A phenylalanine sits on a helix of our target, a bacterial PIN domain-containing protein, among hydrophobic side chains with acidic residues nearby. This is the site our nanobody addresses. Every structure and outcome here is computed, and none comes from a binding measurement.

Here is the target: MVYLIDTNIIIRFLIGDNDEHLALSSEYFRQIENGEIQAEILSEVLMEAYFVLTKFYKIDEAEVLQDLKAILCLEGVVNRDKAILIETLNIIEHKHIDFVDALICAKCRLQNYKKLSFDKDLDKC

And here is the starting nanobody: QVQLVETGGGLVQPGGSLRLSCTASGFTLDLFYMNWVRQAPGKGLEWLSGIRGPRGDTYYADSVKGRFTISRDNAKNTLYLQMNSLQPDDTAVYFCARRFRLLPGGELDYWGQGTQVTVSS

Computed backbone of the complex, before any changes:
């Protein structure tokens, strides 16, 4: 059985502002890390978590990117697109472009997609 | 599956030096905040040092600043603590420990078994 992780599971775990939800999310991530359960993180959920943590909570981008990559790298995170998502976060870290543009670039790099865009600065696609 | 193993402890004379190693398995070390903590005989846990973030930013407790240096080798997935100018008060079991969460309230969630450092004449 593969579970889909809701954005709030990630937010409550990383922010820790609700003791009950922190306890539950911490247990879920422990089980995911040890491979006891399997989960997927939709690109939309990852994008929402990134936005909430950086724009609403005002957390430093580099710190948010590190924690999101750590979550994606857990053994029980079984996304078929895991490499795309990790590459998306790496592109944001190095090029300081928004999530959607970075995701497009990651797919172009790793899956041989071609890009239609008015943005001339996305030359890494 | 997560495992942390400390090595490098031992007996050293006052003023001496030791280098502790902590080998991590089951996770990528540079994606987490890694820490050294010690426990002297009959005392509580004392946080000593941490290294975090993609740039490897380092932090030290006042009690060890200038004497201890934390570092990591990402290719070997190994954390280090270089300890210089050791004194009898540094006698303790030394642990490496991992912190997963970004923000305050995050606890050290995985610990090694520890390595004994004894500073004695």
């Amino acid at each position: 059985m593969v579970y889909l992780i809701d954005t709030n599971i990630i937010i409550r775990f990383l922010i820790g502002d609700n003791d009950e939800h922190l306890a539950l999310s911490s247990e879920y991530f422990r089980q995911i890390e040890n491979g006891e359960i399997q989960a997927e993180i939709l690109s939309e959920v990852l994008m929402e978590a990134y936005f909430v943590l950086t724009k609403f909570y005002k957390i430093d981008e580099a710190e948010v990117l590190q924690d999101l990559k750590a979550i994606l790298c857990l053994e029980g995170v079984v996304n078929r697109d895991k490499a795309i998502l990790i590459e998306t976060l790496n592109i944001i870290e190095h090029k300081h472009i928004d999530f959607v543009d970075a995701l497009i670039c990651a797919k172009c790099r790793l899956q041989n997609y071609k890009k239609l865009s008015f943005d001339k600065d996305l030359d890494k696609c | 599956q997560v495992q942390l193993v400390e090595t490098g402890g031992g007996l050293v004379q006052p003023g001496g030096s030791l280098r502790l190693s902590c080998t991590a398995s089951g996770f990528t070390l540079d994606l987490f905040y890694m820490n050294w903590v010690r426990q002297a005989p009959g005392k509580g846990l004392e946080w000593l040092s941490g290294i975090r973030g993609p740039r490897g930013d380092t932090y030290y407790a006042d009690s060890v600043k200038g004497r201890f240096t934390i570092s990591r080798d990402n290719a070997k997935n190994t954390l280090y603590l270089q300890m210089n100018s050791l004194q009898p008060d540094d006698t303790a079991v030394y642990f490496c420990a991992r912190r997963f969460r970004l923000l305050p309230g995050g606890e050290l969630d995985y610990w090694g078994q520890g390595t004994q450092v004894t500073v004695s004449s």

Numbering runs sequentially along each chain, not by an antibody scheme. At the outset, the nanobody's CDR3 loop lies against that phenylalanine, target F13, while CDR1 and CDR2 meet the helix around target Q66.

## Design 1

We begin in CDR3, with R to P at position 101 and L to D at position 103. The arginine hydrogen-bonds to the backbone of target F13, and the leucine touches target I15 and I59. Predicted affinity falls. No reliable pose emerges; perhaps proline distorts the loop, or aspartate suits those hydrophobic neighbours poorly.

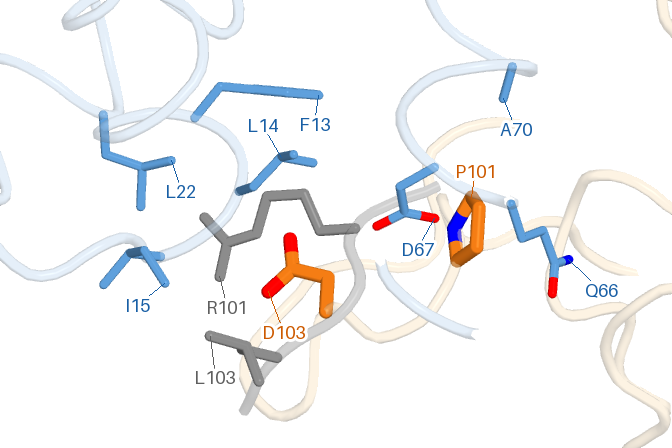
R to P at position 101 and L to D at 103 are overlaid on the earlier pose near target F13 and I15, with old side chains gray, new ones orange and target residues blue. Each close-up shows one of several predicted models, with close polar atoms joined by dashes; some don't hold up in repeat predictions, and the text doesn't count them.

## Design 2

Next come Y to F at position 33 and G to I at position 53, where both original residues contact target Q66. The design ranks lower than the start. Its placement is uncertain, but isoleucine may need room that glycine does not.

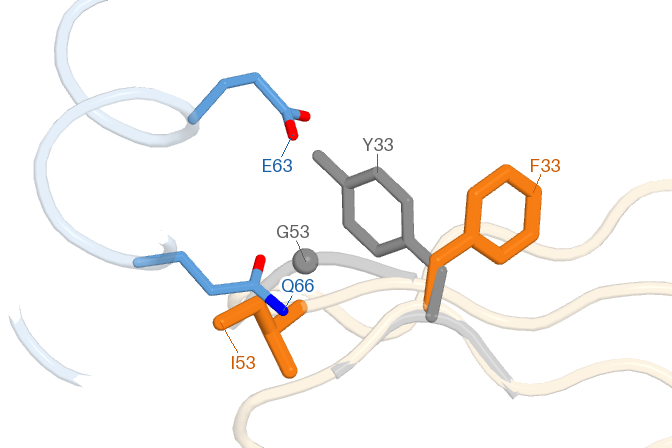
Y to F at position 33 and G to I at 53 are overlaid on the earlier pose beside target E63 and Q66.

## Design 3

Now take R to S at position 52 and L to K at position 102. The arginine forms a salt bridge with target E63, and the leucine touches target E63 and D67. Predicted binding is about the same, so we keep the start. That bridge disappears, but binder R55 gains one with target D60, possibly compensating.

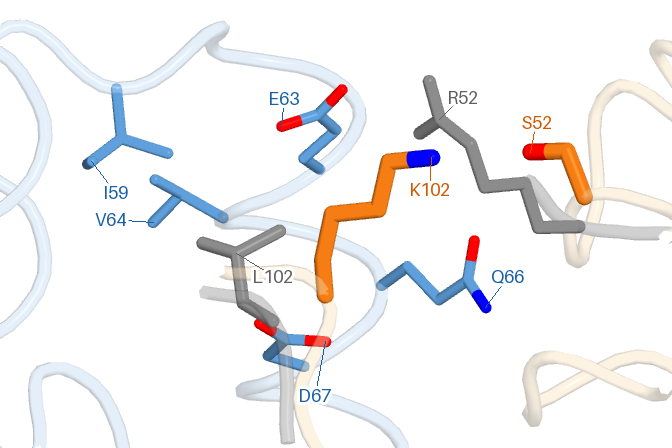
R to S at position 52 and L to K at 102 appear with target E63 and D67.

## Design 4

This design combines Y to R at position 33, F to V at 100, R to F at 101 and L to F at 102. The originals contact target F13 and the helix from E63 to I71. The modelled interface deteriorates. Without a dependable pose, we cannot assign the blame.

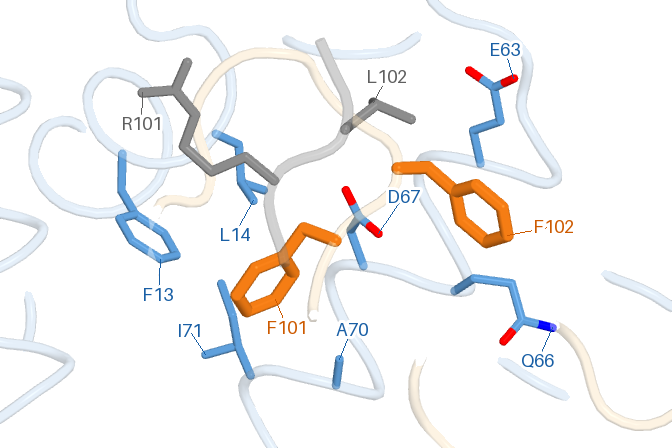
R to F at position 101 and L to F at 102 are shown near target F13, E63 and D67.

## Design 5

Consider F to T at position 32 and F to M at position 100. Both rings touch target A70, and the second also reaches F13 and I71. Computed binding goes down. The pose is unresolved, though lost aromatic packing is a plausible cause.

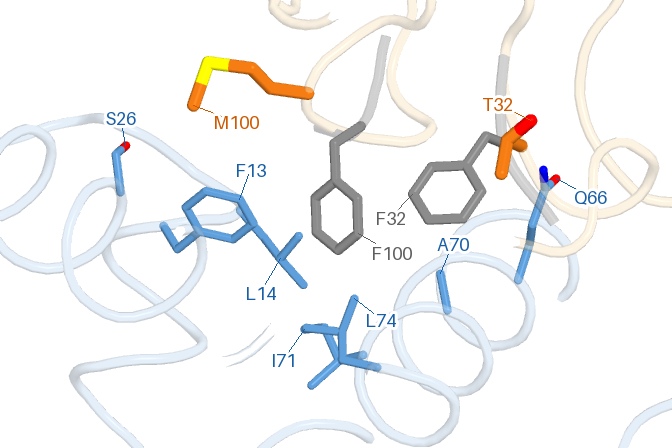
F to T at position 32 and F to M at 100 are superimposed on the earlier pose near target F13, A70 and I71.

## Design 6

Here we have G to H at position 26, R to W at 52, G to R at 105 and Y to R at 110. Neither glycine has a steady partner, the arginine pairs with target E63, and the tyrosine grazes target R30, E33 and N34. Predicted affinity rises sharply, and this becomes the running best.

Binder H26 hydrogen-bonds to target E75, and binder W52 lies across target A62, E63 and Q66. Binder R105 and R110 form salt bridges with target D19 and E33, respectively. Engaging these acids probably helps, as may the broad tryptophan ring, but no change is isolated.

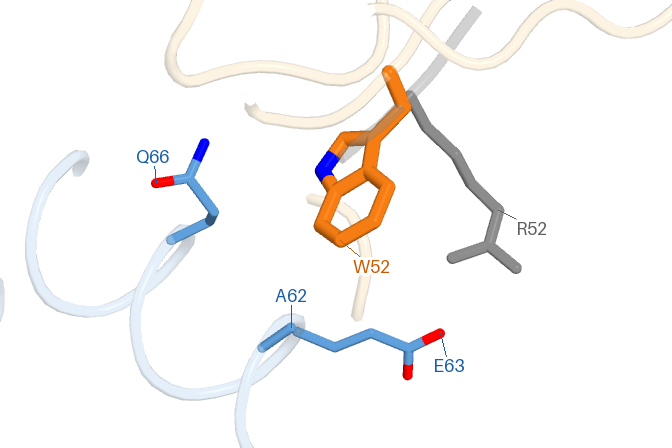
R to W at position 52 is shown with target A62, E63 and Q66.

## Design 7

On that background come T to D at position 28, which has no steady contact, and D to E at position 30, which brushes target Q66. The design ranks higher, and both changes carry forward. Their contacts stay much the same and do not explain the gain.

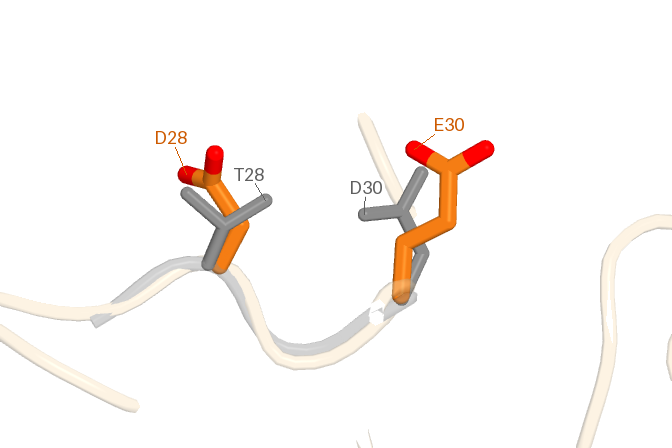
T to D at position 28 and D to E at 30 appear with no target residue close enough to draw.

## Design 8

Now try R to Q at position 101 and L to I at position 102. In the running best, the arginine has come to pair with target E63, while the leucine nestles among target L14, I59, E63, V64 and D67. Computed binding drops steeply. Isoleucine keeps the same partners, but glutamine cannot form the salt bridge, making lost charge a likely contributor.

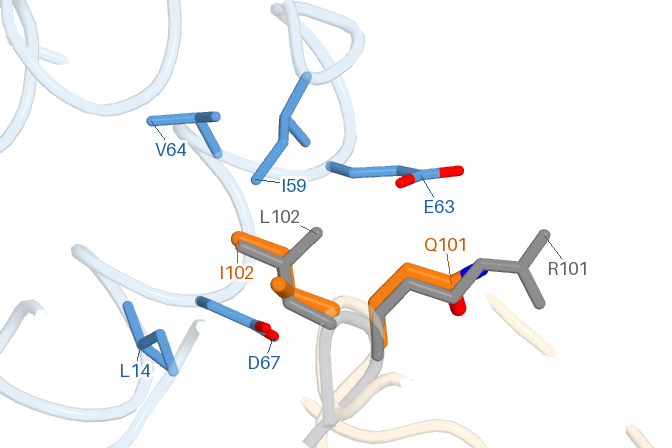
R to Q at position 101 and L to I at 102 appear beside target L14, E63 and D67.

## Design 9

We pair F to M at position 100 with R to H at position 101. The phenylalanine touches target F13, L14, D67, A70 and I71, and the arginine bridges to target E63. The modelled interface deteriorates badly. Methionine reaches only target F13 and L74, histidine turns toward target F13 and L14, and binder L102 loses packing. The loop appears to sit differently.

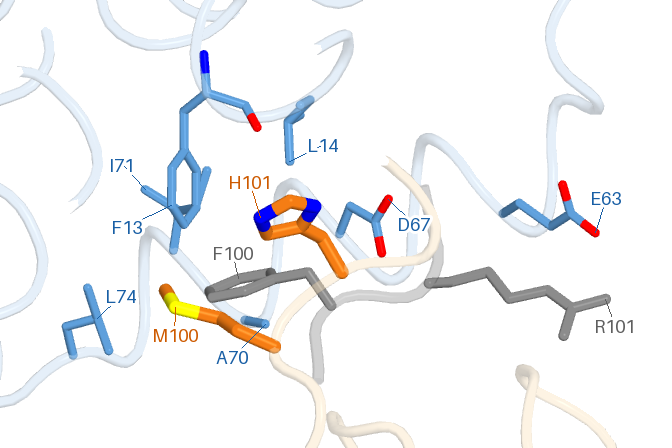
F to M at position 100 and R to H at 101 are drawn with target F13, E63 and L74.

## Design 10

Next are L to D at position 31 and R to T at position 98. The leucine rests on target K69, A70 and C73, and the arginine pairs with target E33. These changes are predicted to weaken binding greatly. No trustworthy pose results; losing either the hydrophobic contact or the charge pair could be responsible.

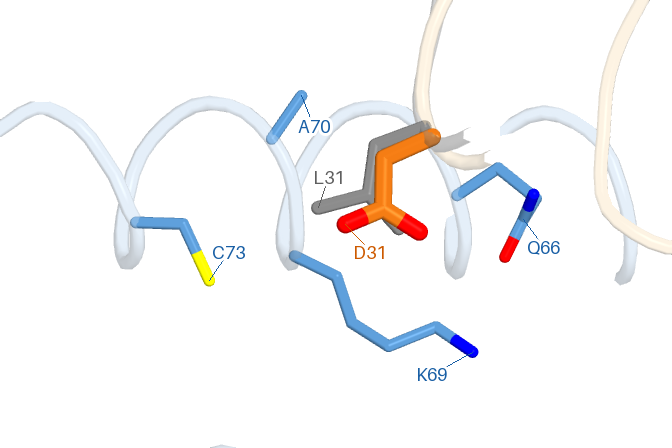
L to D at position 31 is overlaid on the earlier pose beside target K69, A70 and C73.

## Design 11

What about L to S at position 103 and L to F at position 108? The first leucine touches target F13, and the second has no lasting contact. Predicted affinity rises, giving a new running best. Neither new residue holds the target steadily. Binder R110 gains a hydrogen bond to target N34 while binder L102 loses some packing, so the benefit may be indirect.

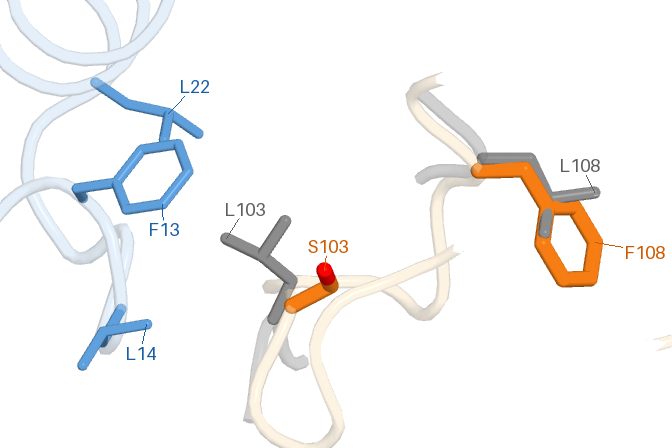
L to S at position 103 and L to F at 108 appear near target F13, L14 and L22.

## Design 12

Here the changes are E to D at position 30, which skims target Q66, and R to K at position 98, which pairs with target E33. The design ranks lower. Lysine keeps the bridge and the aspartate gains a backbone hydrogen bond to target Q66, but CDR1 loses contact with target E75 and K69. A small shift of that loop may be the cost.

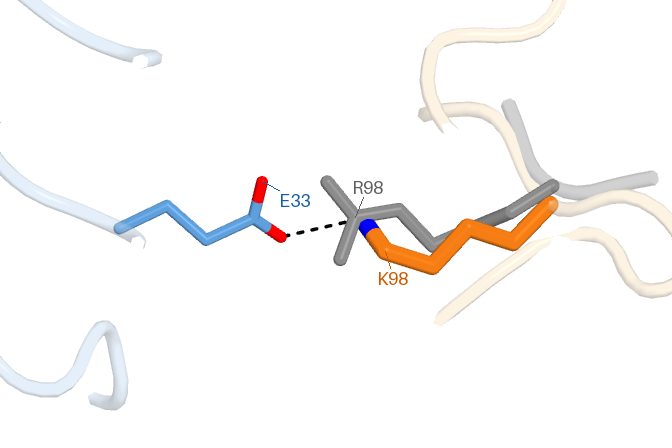
R to K at position 98 is shown with target E33.

## Design 13

Take F to M at position 32, which rests on target A70, and R to H at position 101, the partner of target E63. Computed binding goes down sharply. Methionine hardly reaches the alanine, and histidine touches the glutamate without a salt bridge, again suggesting that the charge matters.

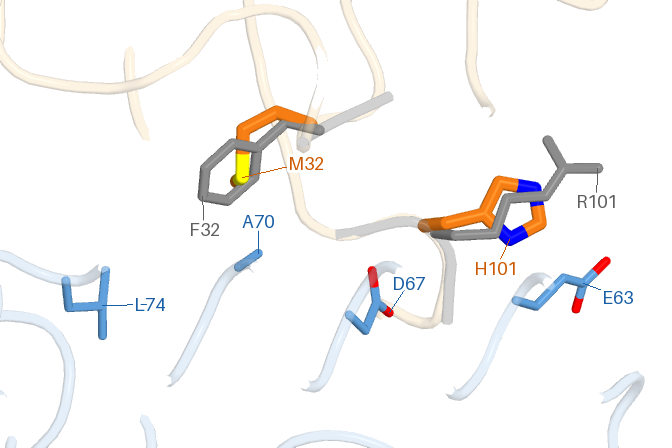
F to M at position 32 and R to H at 101 appear with target E63 and A70.

## Design 14

This design makes L to A at position 102, F to G at 108, D to V at 109 and R to Y at 110. The leucine touches target L14, I59 and D67, and the phenylalanine has no steady partner. The aspartate lies near target E33, and the arginine engages target E33 and N34. It ranks far lower. Alanine misses the hydrophobic partners and tyrosine holds nothing steadily, which probably outweighs any relief from removing a like charge.

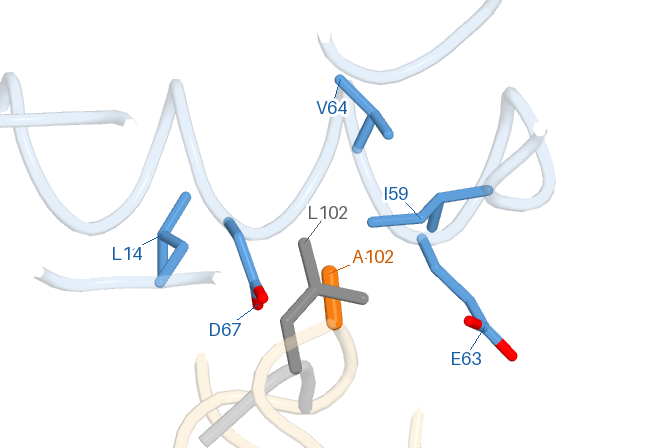
L to A at position 102 is drawn among target L14, I59 and D67.

## Design 15

Now come F to L at position 32, P to L at 54, R to A at 101 and R to D at 110. The originals' partners include target A70, Q66, E63 and E33, respectively. Predicted affinity falls a long way. There is no convincing pose, but removing arginines and adding an acid plausibly works against this acidic surface.

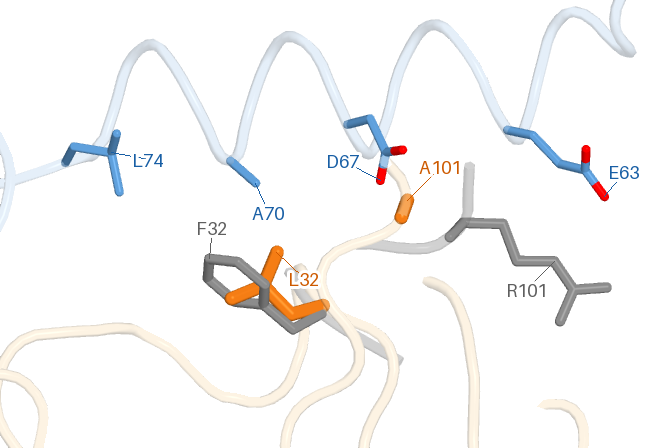
F to L at position 32 and R to A at 101 are overlaid on the earlier pose near target E63 and A70.

## Design 16

Consider L to Y at position 31, S to W at 103, P to L at 104 and R to Y at 105. The leucine touches target K69, A70 and C73, and the serine lacks a steady partner. The proline meets target I15, G16 and L22, and the arginine pairs with target D19. The modelled interface deteriorates markedly. Binder Y31 keeps the leucine's partners and tryptophan bonds to the backbone of target F13. However, the salt bridge and most of the proline's packing vanish, likely costing more.

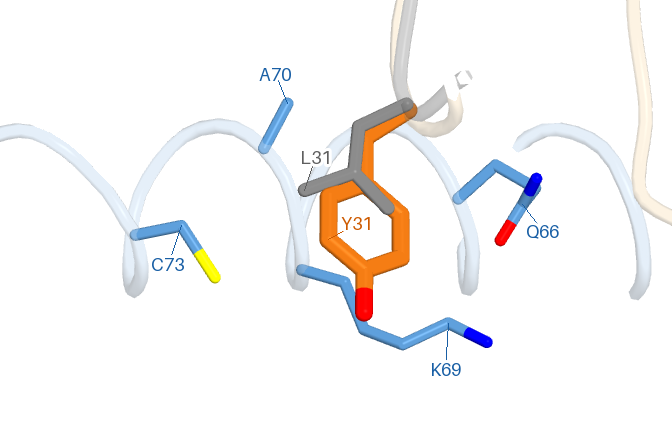
L to Y at position 31 appears beside target K69, A70 and C73.

## Design 17

We turn to G to E at position 53, R to Y at 98, R to A at 101 and P to L at 104. The glycine grazes target Q66, the arginines pair with target E33 and E63, and the proline sits against target I15, G16 and L22. The combination is predicted to weaken binding severely. Its pose is uncertain, though poorer charge matching is a reasonable guess.

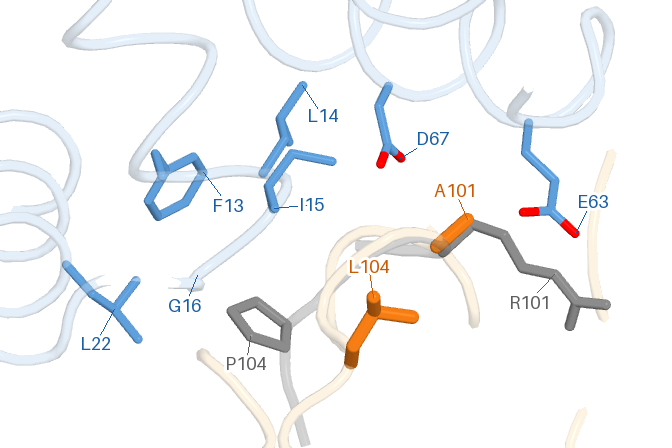
R to A at position 101 and P to L at 104 are shown with target I15, L22 and E63.

## Design 18

Here we make H to N at position 26, which hydrogen-bonds to target E75, and R to N at position 105, which pairs with target D19. Computed binding goes down greatly. Neither asparagine keeps a steady contact, perhaps because a short, neutral side chain serves these acids poorly.

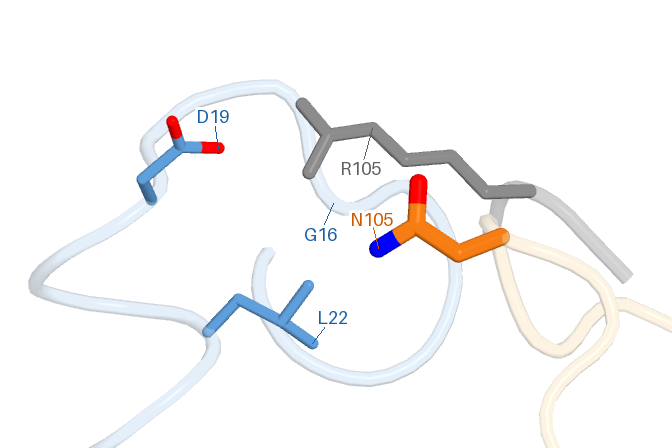
R to N at position 105 appears near target G16, D19 and L22.

## What the predictions favor

The overall best is design 11, which also carries the changes of designs 6 and 7. It ranks far above the start, with a confidently modelled interface.

Its sequence is: QVQLVETGGGLVQPGGSLRLSCTASHFDLELFYMNWVRQAPGKGLEWLSGIWGPRGDTYYADSVKGRFTISRDNAKNTLYLQMNSLQPDDTAVYFCARRFRLSPRGEFDRWGQGTQVTVSS

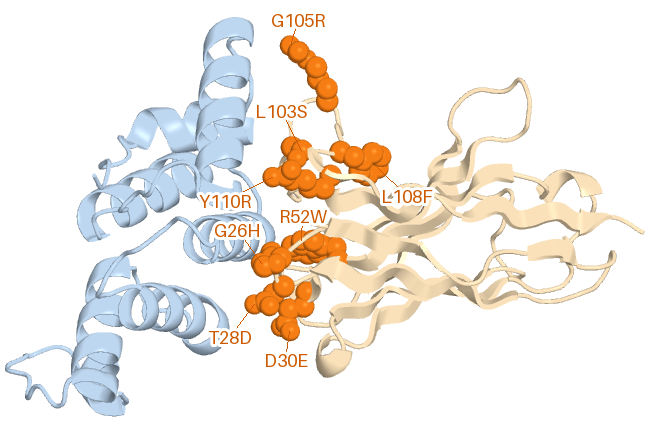
The whole final complex shows the target in pale blue and the binder in pale orange, with side chains that differ from the start as orange spheres.

The predictions favor a hydrophobic centre: binder F100 against target F13 and I71, binder L102 against target L14 and I59, and binder L31 and F32 over target A70. The binder's compact P104 and broad W52 extend that packing.

Around this centre, they favor partners for the target's acids: binder arginines at 98 and 110 for target E33, at 101 for E63 and at 105 for D19, plus a histidine at 26 for E75. Because the changes come in groups, these individual roles remain inferences. The models argue against trimming the central hydrophobic side chains, placing acids against hydrophobic patches, or giving up those arginines.